The target is a pterin-binding domain-containing protein from Bacillales.

Target sequence: MSNIKPFYIDNVKYCVDNGINKLIIFIKNEKSILDVKSYLEENEIEIDLIAVTFPANEKMYKLDEDDELSEFVPEAADGNKIRNILNENNIPLISSALPFEGIVIPGDNFNPYKIIEQTLNMVNSGLPSLVQTLLIATDNGLVMPRERLLVMNSILAIDAFGTNTRLLFHPQEGMKINKIIHE

Starting minibinder sequence: HSDEFLEILLDFIRELAQAKTKEEKKRVIKKYRDKASAFLDEVGDQKYKKKALRNFKKIYKMVIGNEELN

Predicted starting complex, target first:
């Protein structure tokens, strides 16, 4: 209780004050979202929690001693452990490809979706991540199109509406953000 | 200010996505660079202005390729 980062509590209160019943937290481990779950239970607050994290089995590349690419999976991306813990706590977990990352092609690595990332980055360096989280959750059916929700990580939150990735810039069904909340 | 700035940038992306020719894309990027710069000058945020101009240059290079944004 006393060890929960205040930003999470503040955003739970924001949800209550604004009638928002769904909260998505981008997580690197289970601690933050379990702490939020405990806070909700202790205070009898009804908010649906959804966890989003890195793509499962995300591979990274580094040059070995012979200047050749080698693959590794970051140990921090232990999807099985986090998934099991969240399942036991009835918290849905989404681990999906990031919409703006594109496909890596060896050699000339052109990715037109980086324009979107660079544009959102002008507002805040954390915004591209939260927008992608919103899109992932909607595309996975855990958020309905146009459903109001809060999407957050440890330093930023957005009050926004469910939006499918392919409709991101649609005139009527596209991305809509009511407020950006900074720590 | 971030909410107001975001609306300018969302309009930028929407208009850029609708631009069909290279020349239309050049005009959209320059238009919104100028709008973003004017907004940031008005609110007095020179750090964000420098960041925004750098990112518009990156976007211009990605979209246009063979010339630099002045």
């Amino acid at each position: 209780m006393s060890n929960i980062k205040p930003f999470y509590i503040d955003n739970v209160k924001y949800c209550v004050d604004n009638g928002i019943n769904k909260l998505i937290i981008f997580i690197k481990n289970e601690k933050s979202i379990l702490d939020v779950k405990s806070y909700l239970e202790e205070n009898e607050i009804e908010i649906d929690l959804i966890a989003v994290t890195f793509p499962a089995n995300e591979k990274m590349y580094k040059l070995d001693e012979d200047d050749e690419l080698s693959e590794f999976v970051p140990e921090a991306a232990d999807g099985n452990k986090i998934r099991n813990i969240l399942n036991e706590n009835n918290i849905p977990l989404i681990s999906s490809a990031l919409p703006f990352e594109g496909i890596v092609i060896p050699g000339d690595n052109f990715n037109p979706y980086k324009i979107i990332e660079q544009t959102l980055n002008m507002v805040n360096s954390g915004l591209p991540s939260l927008v992608q989280t919103l899109l992932i959750a909607t595309d996975n059916g855990l958020v309905m199109p146009r459903e109001r929700l809060l999407v957050m990580n440890s330093i930023l939150a957005i009050d926004a509406f469910g939006t499918n990735t392919r409709l991101l810039f649609h005139p009527q069904e596209g991305m809509k953000i009511n407020k950006i909340i900074h720590e | 200010h971030s909410d107001e700035f975001l609306e300018i940038l969302l309009d930028f992306i929407r208009e850029l996505a609708q631009a069909k020719t290279k020349e239309e894309k050049k005009r959209v990027i320059k238009k919104y660079r100028d709008k973003a710069s004017a907004f940031l000058d008005e609110v007095g945020d020179q750090k964000y202005k420098k960041k925004a101009l750098r990112n518009f240059k990156k976007i211009y290079k990605m979209v246009i390729g063979n010339e630099e944004l002045n």

All structures and binding outcomes here are computed predictions, not measurements.

The first design carries M62N, in the binder's third helix, where methionine rests against target K114 and Q118. It ranks about level with the starting design, so M62 stays. The asparagine hydrogen-bonds to Q118, and binder Y48 gains a hydrogen bond to the backbone of target V123. The polar contacts may roughly repay the lost packing.

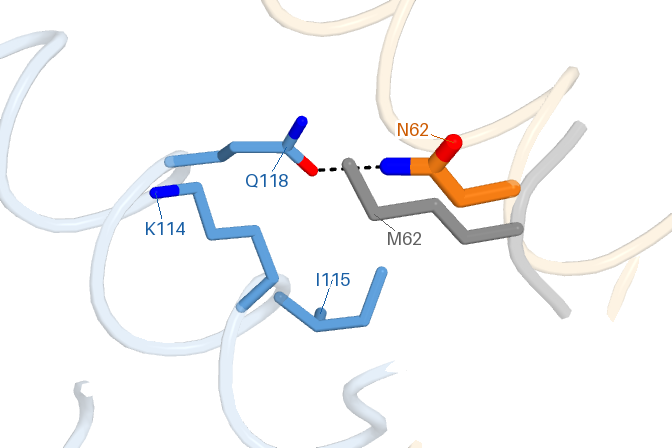
M62N beside target K114, I115 and Q118, with the old side chain in gray, the new one in orange and target residues in blue. The close-ups each come from a single predicted structure, whose polar contacts are dashed; the description keeps to bonds found in a majority of the models.

K51L, also in helix 3, replaces a lysine that lies against target N121 and hydrogen-bonds to its side chain and backbone. The ranking hardly moves, and the substitution is set aside. Leucine only grazes target N121 and M122, which suggests that the lysine's hydrogen bonds bring little net benefit.

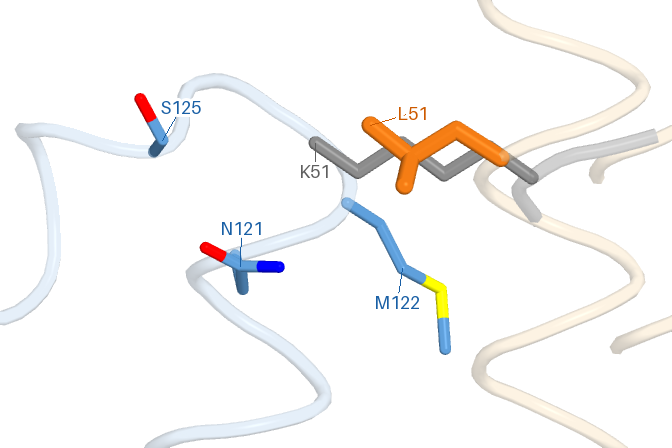
K51L with target N121, M122 and S125.

E7A changes a helix 1 glutamate that has no lasting contact with the target. This design scores far above the start and becomes the best design so far. Alanine makes no lasting contact either, so the contacts do not explain the gain. It may stabilize the helix or remove an unfavorable charge near the interface.

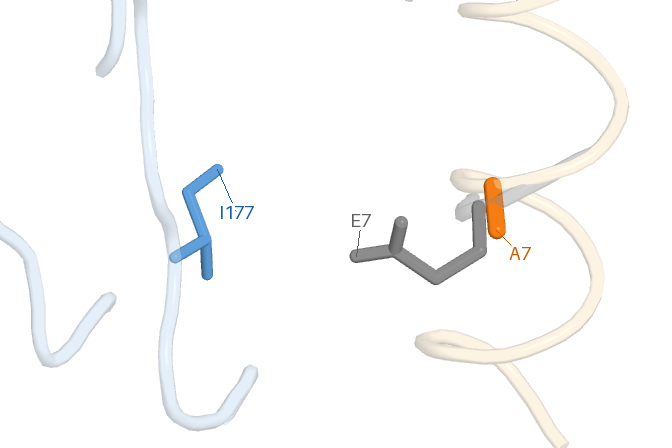
E7A near target I177.

On that background, F56K replaces a helix 3 phenylalanine that presses against target M122. The design ranks far lower and is dropped. No reliable binding arrangement is predicted for it. A likely reason is that lysine puts a charge, which is costly to bury, where two hydrophobic side chains met.

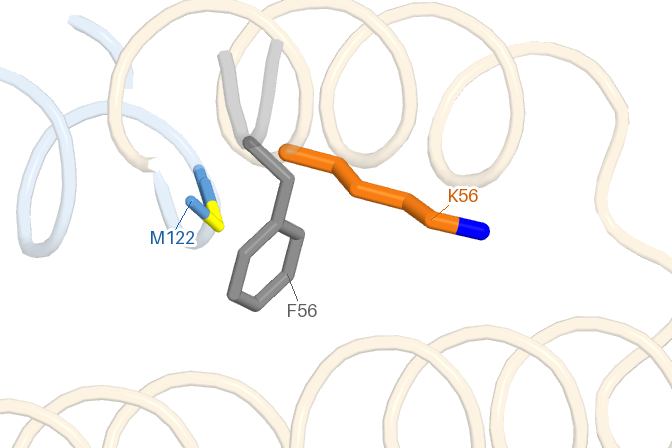
F56K near target M122, overlaid on the earlier design's pose.

F56S exchanges the same ring, the partner of target M122, for serine. It scores far below the best design so far, and F56 remains. Again the binder cannot be placed with confidence. Since serine is uncharged, the shared problem is probably the loss of a large hydrophobic side chain.

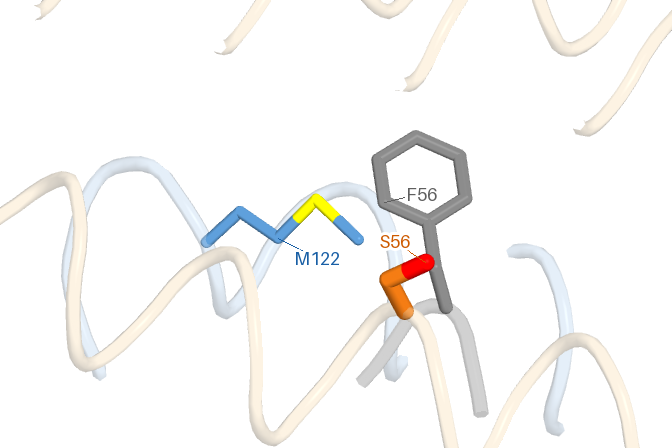
F56S near target M122.

Y48M alters a helix 3 tyrosine that only brushes target M122 and V123. The design ranks higher, and M48 is carried forward. Methionine touches the same pair just as lightly, while binder K51 now lies against target M122. The benefit may be indirect, coming from how neighboring side chains settle.

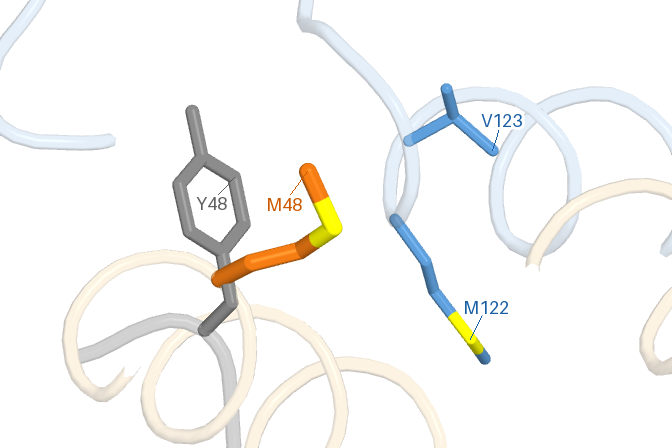
Y48M with target M122 and V123.

I59Q replaces a helix 3 isoleucine seated against target I115 and Q118. It ranks far below the best design so far, so I59 is retained. Glutamine still meets I115 and hydrogen-bonds to target T119, and binder M62 also reaches I115. However, binder A52 leaves target M122, and binder N55 loses its hydrogen bonds to target N121 and the Q118 backbone. A polar amide here seems to disturb the fit along the helix.

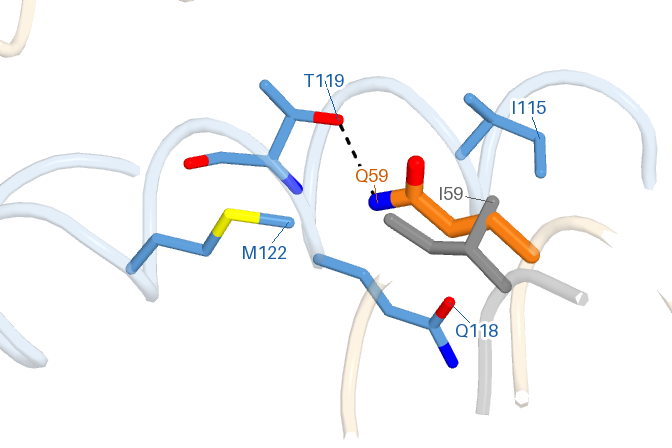
I59Q among target I115, Q118, T119 and M122.

K51R changes the lysine that now leans on target M122. This design scores above the best design so far and takes its place. Arginine lies along target N121 and M122 and hydrogen-bonds to N121, while binder L10 gains contact with target F169. The gain may reflect better overall seating more than any one bond.

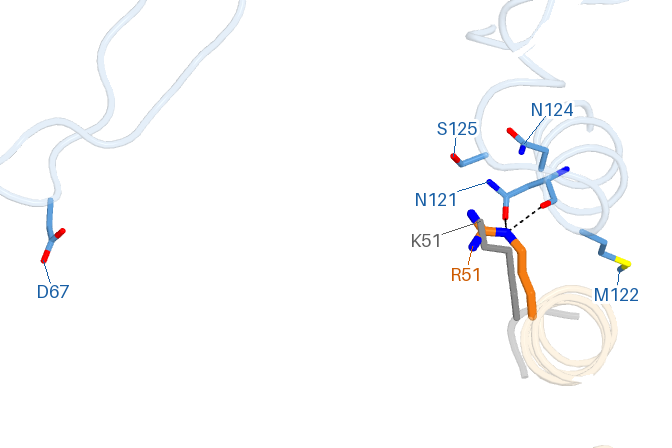
K51R with nearby target residues, including N121, M122 and S125.

In helix 1, L6I reshapes a leucine that touches target V123 and I180. The two designs rank about equally, and L6 stays. Isoleucine contacts target V123 and I177, and binder R14 meets target F169, but binder S2 and D3 lose their contacts with target I180, and S2 its hydrogen bond to target H182. These changes plausibly cancel.

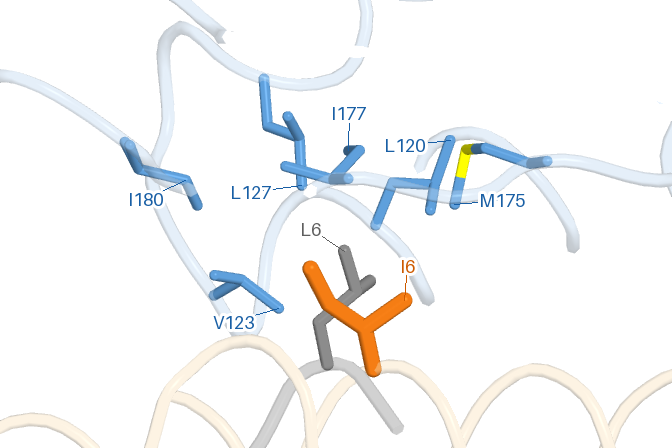
L6I with surrounding target residues, including V123, I177 and I180.

I13Y replaces a helix 1 isoleucine nestled against target I116, T119 and F169. The design ranks lower and is not kept. Tyrosine touches T119 and F169 and hydrogen-bonds to T119, but misses I116. Binder R14 and Q18 gain contacts, while binder S2, L10 and F12 lose packing. The larger ring probably shifts the helix out of a close hydrophobic fit.

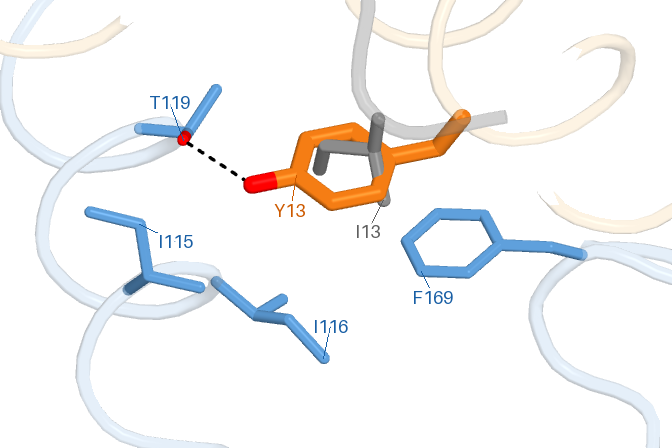
I13Y among target I115, I116, T119 and F169.

D3E lengthens an aspartate near the start of helix 1 that hydrogen-bonds to the backbone of target I180. It ranks higher, giving a new best design so far. Glutamate keeps that bond and also rests against target K179 and I180. Its extra methylene likely supplies the reach for this packing while preserving the negative charge.

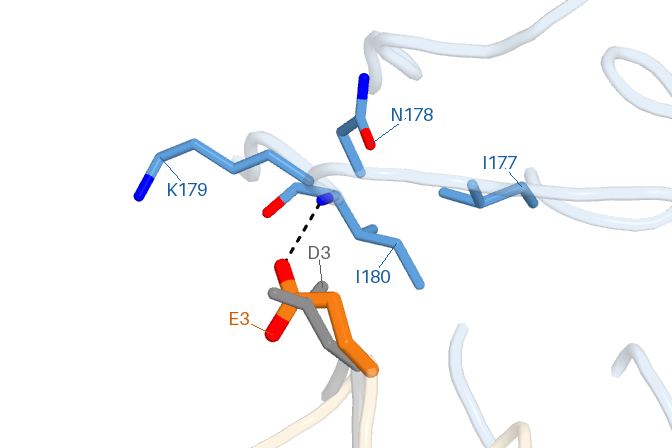
D3E beside target I177, N178, K179 and I180.

M48W puts tryptophan where methionine now contacts target V123. The ranking is essentially unchanged, so M48 remains. Tryptophan hydrogen-bonds to the target backbone at M122 and V123, while binder R51 loses contact with M122. There appears to be room for a large ring, but no net reward.

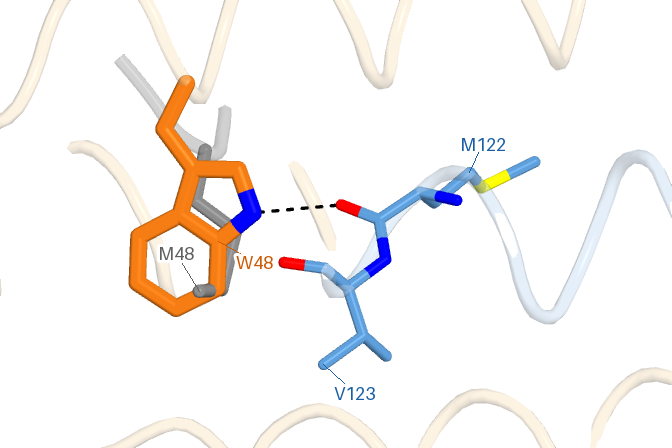
M48W with target M122 and V123.

R51Y replaces the arginine lying along target N121 and M122. The design scores below the best design so far and is discarded. Tyrosine touches both residues and hydrogen-bonds to N121, but binder M48 loses target V123, and binder N55 loses its bonds to target Q118 and N121. The rigid ring may make its own contacts at its neighbors' expense.

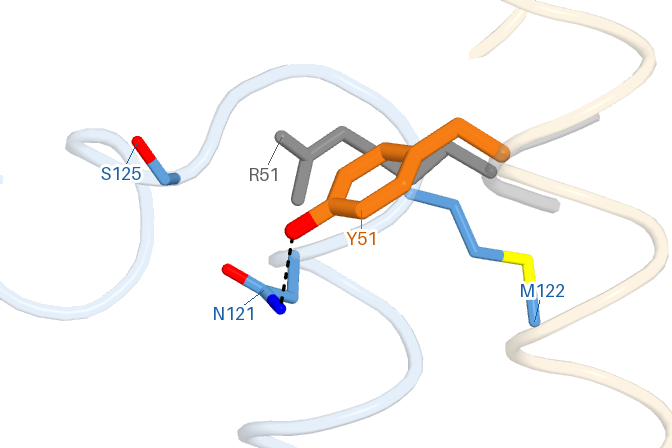
R51Y with target N121, M122 and S125.

V63I enlarges a helix 3 valine that sits against target I115. It ranks about the same, and V63 is kept. Isoleucine preserves that contact, while binder I13 loses touch with target I116. The added carbon apparently finds nothing useful to fill.

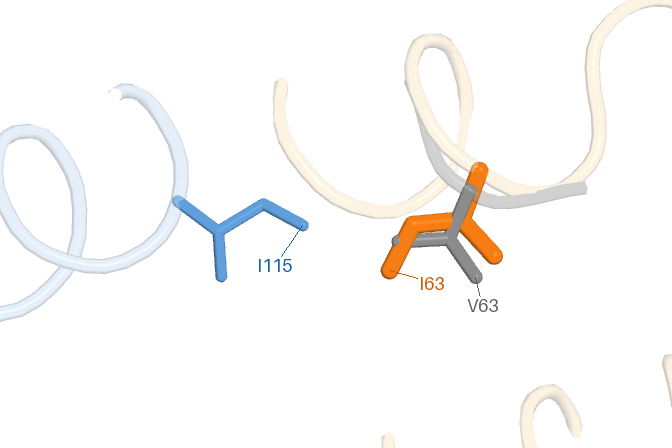
V63I beside target I115.

E68I changes a glutamate in the binder's terminal loop that has no persistent target contact. The design scores on a par with the best design so far, which keeps E68. Isoleucine also finds no partner, probably because the position is too far from the target.

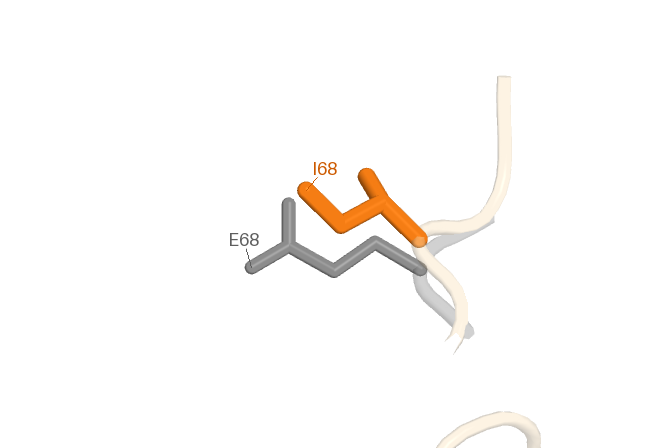
E68I, with no target residue close enough to show.

M62V shortens the methionine that currently rests on target Q118. Little changes in the ranking, and M62 stays. Valine contacts target I115 instead, as binder I59 now also does, while binder I13 loses target I116. Packing seems to be redistributed without being improved.

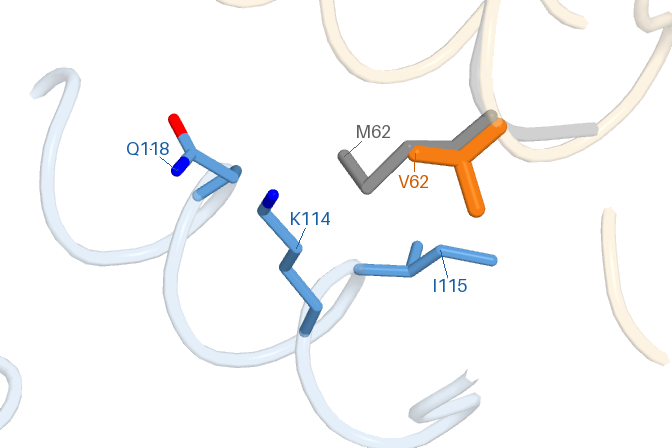
M62V beside target K114, I115 and Q118.

Y60F removes the hydroxyl from a helix 3 tyrosine with no sustained target contact. This design ranks roughly level and is not carried forward. Phenylalanine likewise stays off the target, so the hydroxyl appears to matter little to predicted binding.

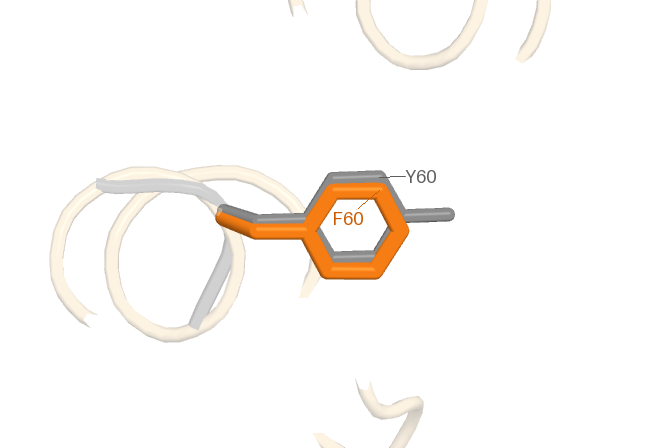
Y60F, with no target residue near enough to draw.

R51V places a short, branched side chain where arginine meets target N121 and M122. It scores about even with the best design so far, so R51 is retained. Valine only skims the two residues. Arginine's charge and reach therefore seem dispensable in this background, and direct contacts alone do not explain the ranking at this position.

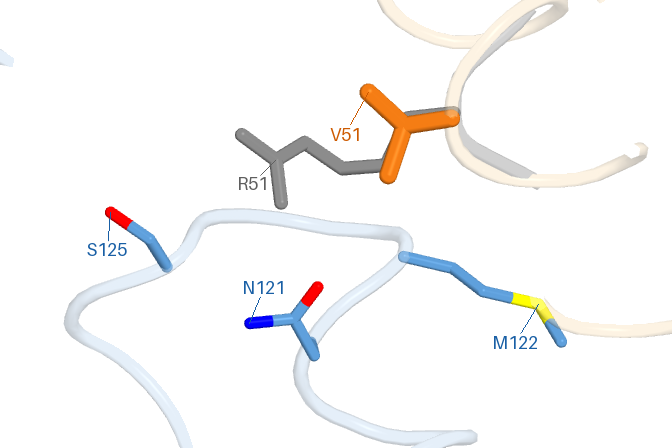
R51V with target N121, M122 and S125.

The best design overall carries D3E/E7A/Y48M/K51R. It ranks far higher than the start, and its interface is predicted with confidence.

Final sequence: HSEEFLAILLDFIRELAQAKTKEEKKRVIKKYRDKASAFLDEVGDQKMKKRALRNFKKIYKMVIGNEELN

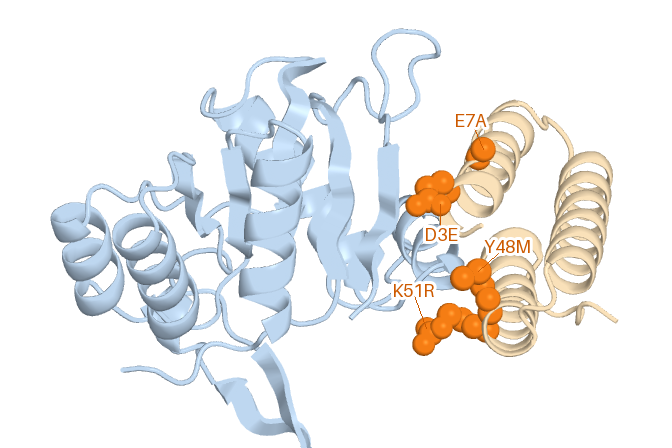
The final complex, with the target in pale blue, the binder in pale orange and the D3E/E7A/Y48M/K51R side chains as orange spheres.

The predictions favor a binder whose first and third helices present hydrophobic side chains to the target helix around I115, T119, M122 and V123. Binder F5, L6, L9, L10, F12 and I13 form one side, extending to target F169, M175 and I177. Binder A52, F56, I59, M62 and V63 form the other, with N55 hydrogen-bonding to target N121 and the Q118 backbone. The clearest preferences are a large hydrophobic residue at binder position 56 and aliphatic ones at 59 and 13.

Around this core, the predictions favor alanine over glutamate at binder position 7, glutamate at 3 to reach target K179 and I180, methionine or tryptophan at 48, and arginine or valine at 51. Positions 6, 60, 62, 63 and 68 tolerate the substitutions tried. The choices to avoid are lysine or serine at 56, glutamine at 59, and tyrosine at 13 or 51. In these models, a new hydrogen bond is a poor trade when it costs neighboring residues their fit.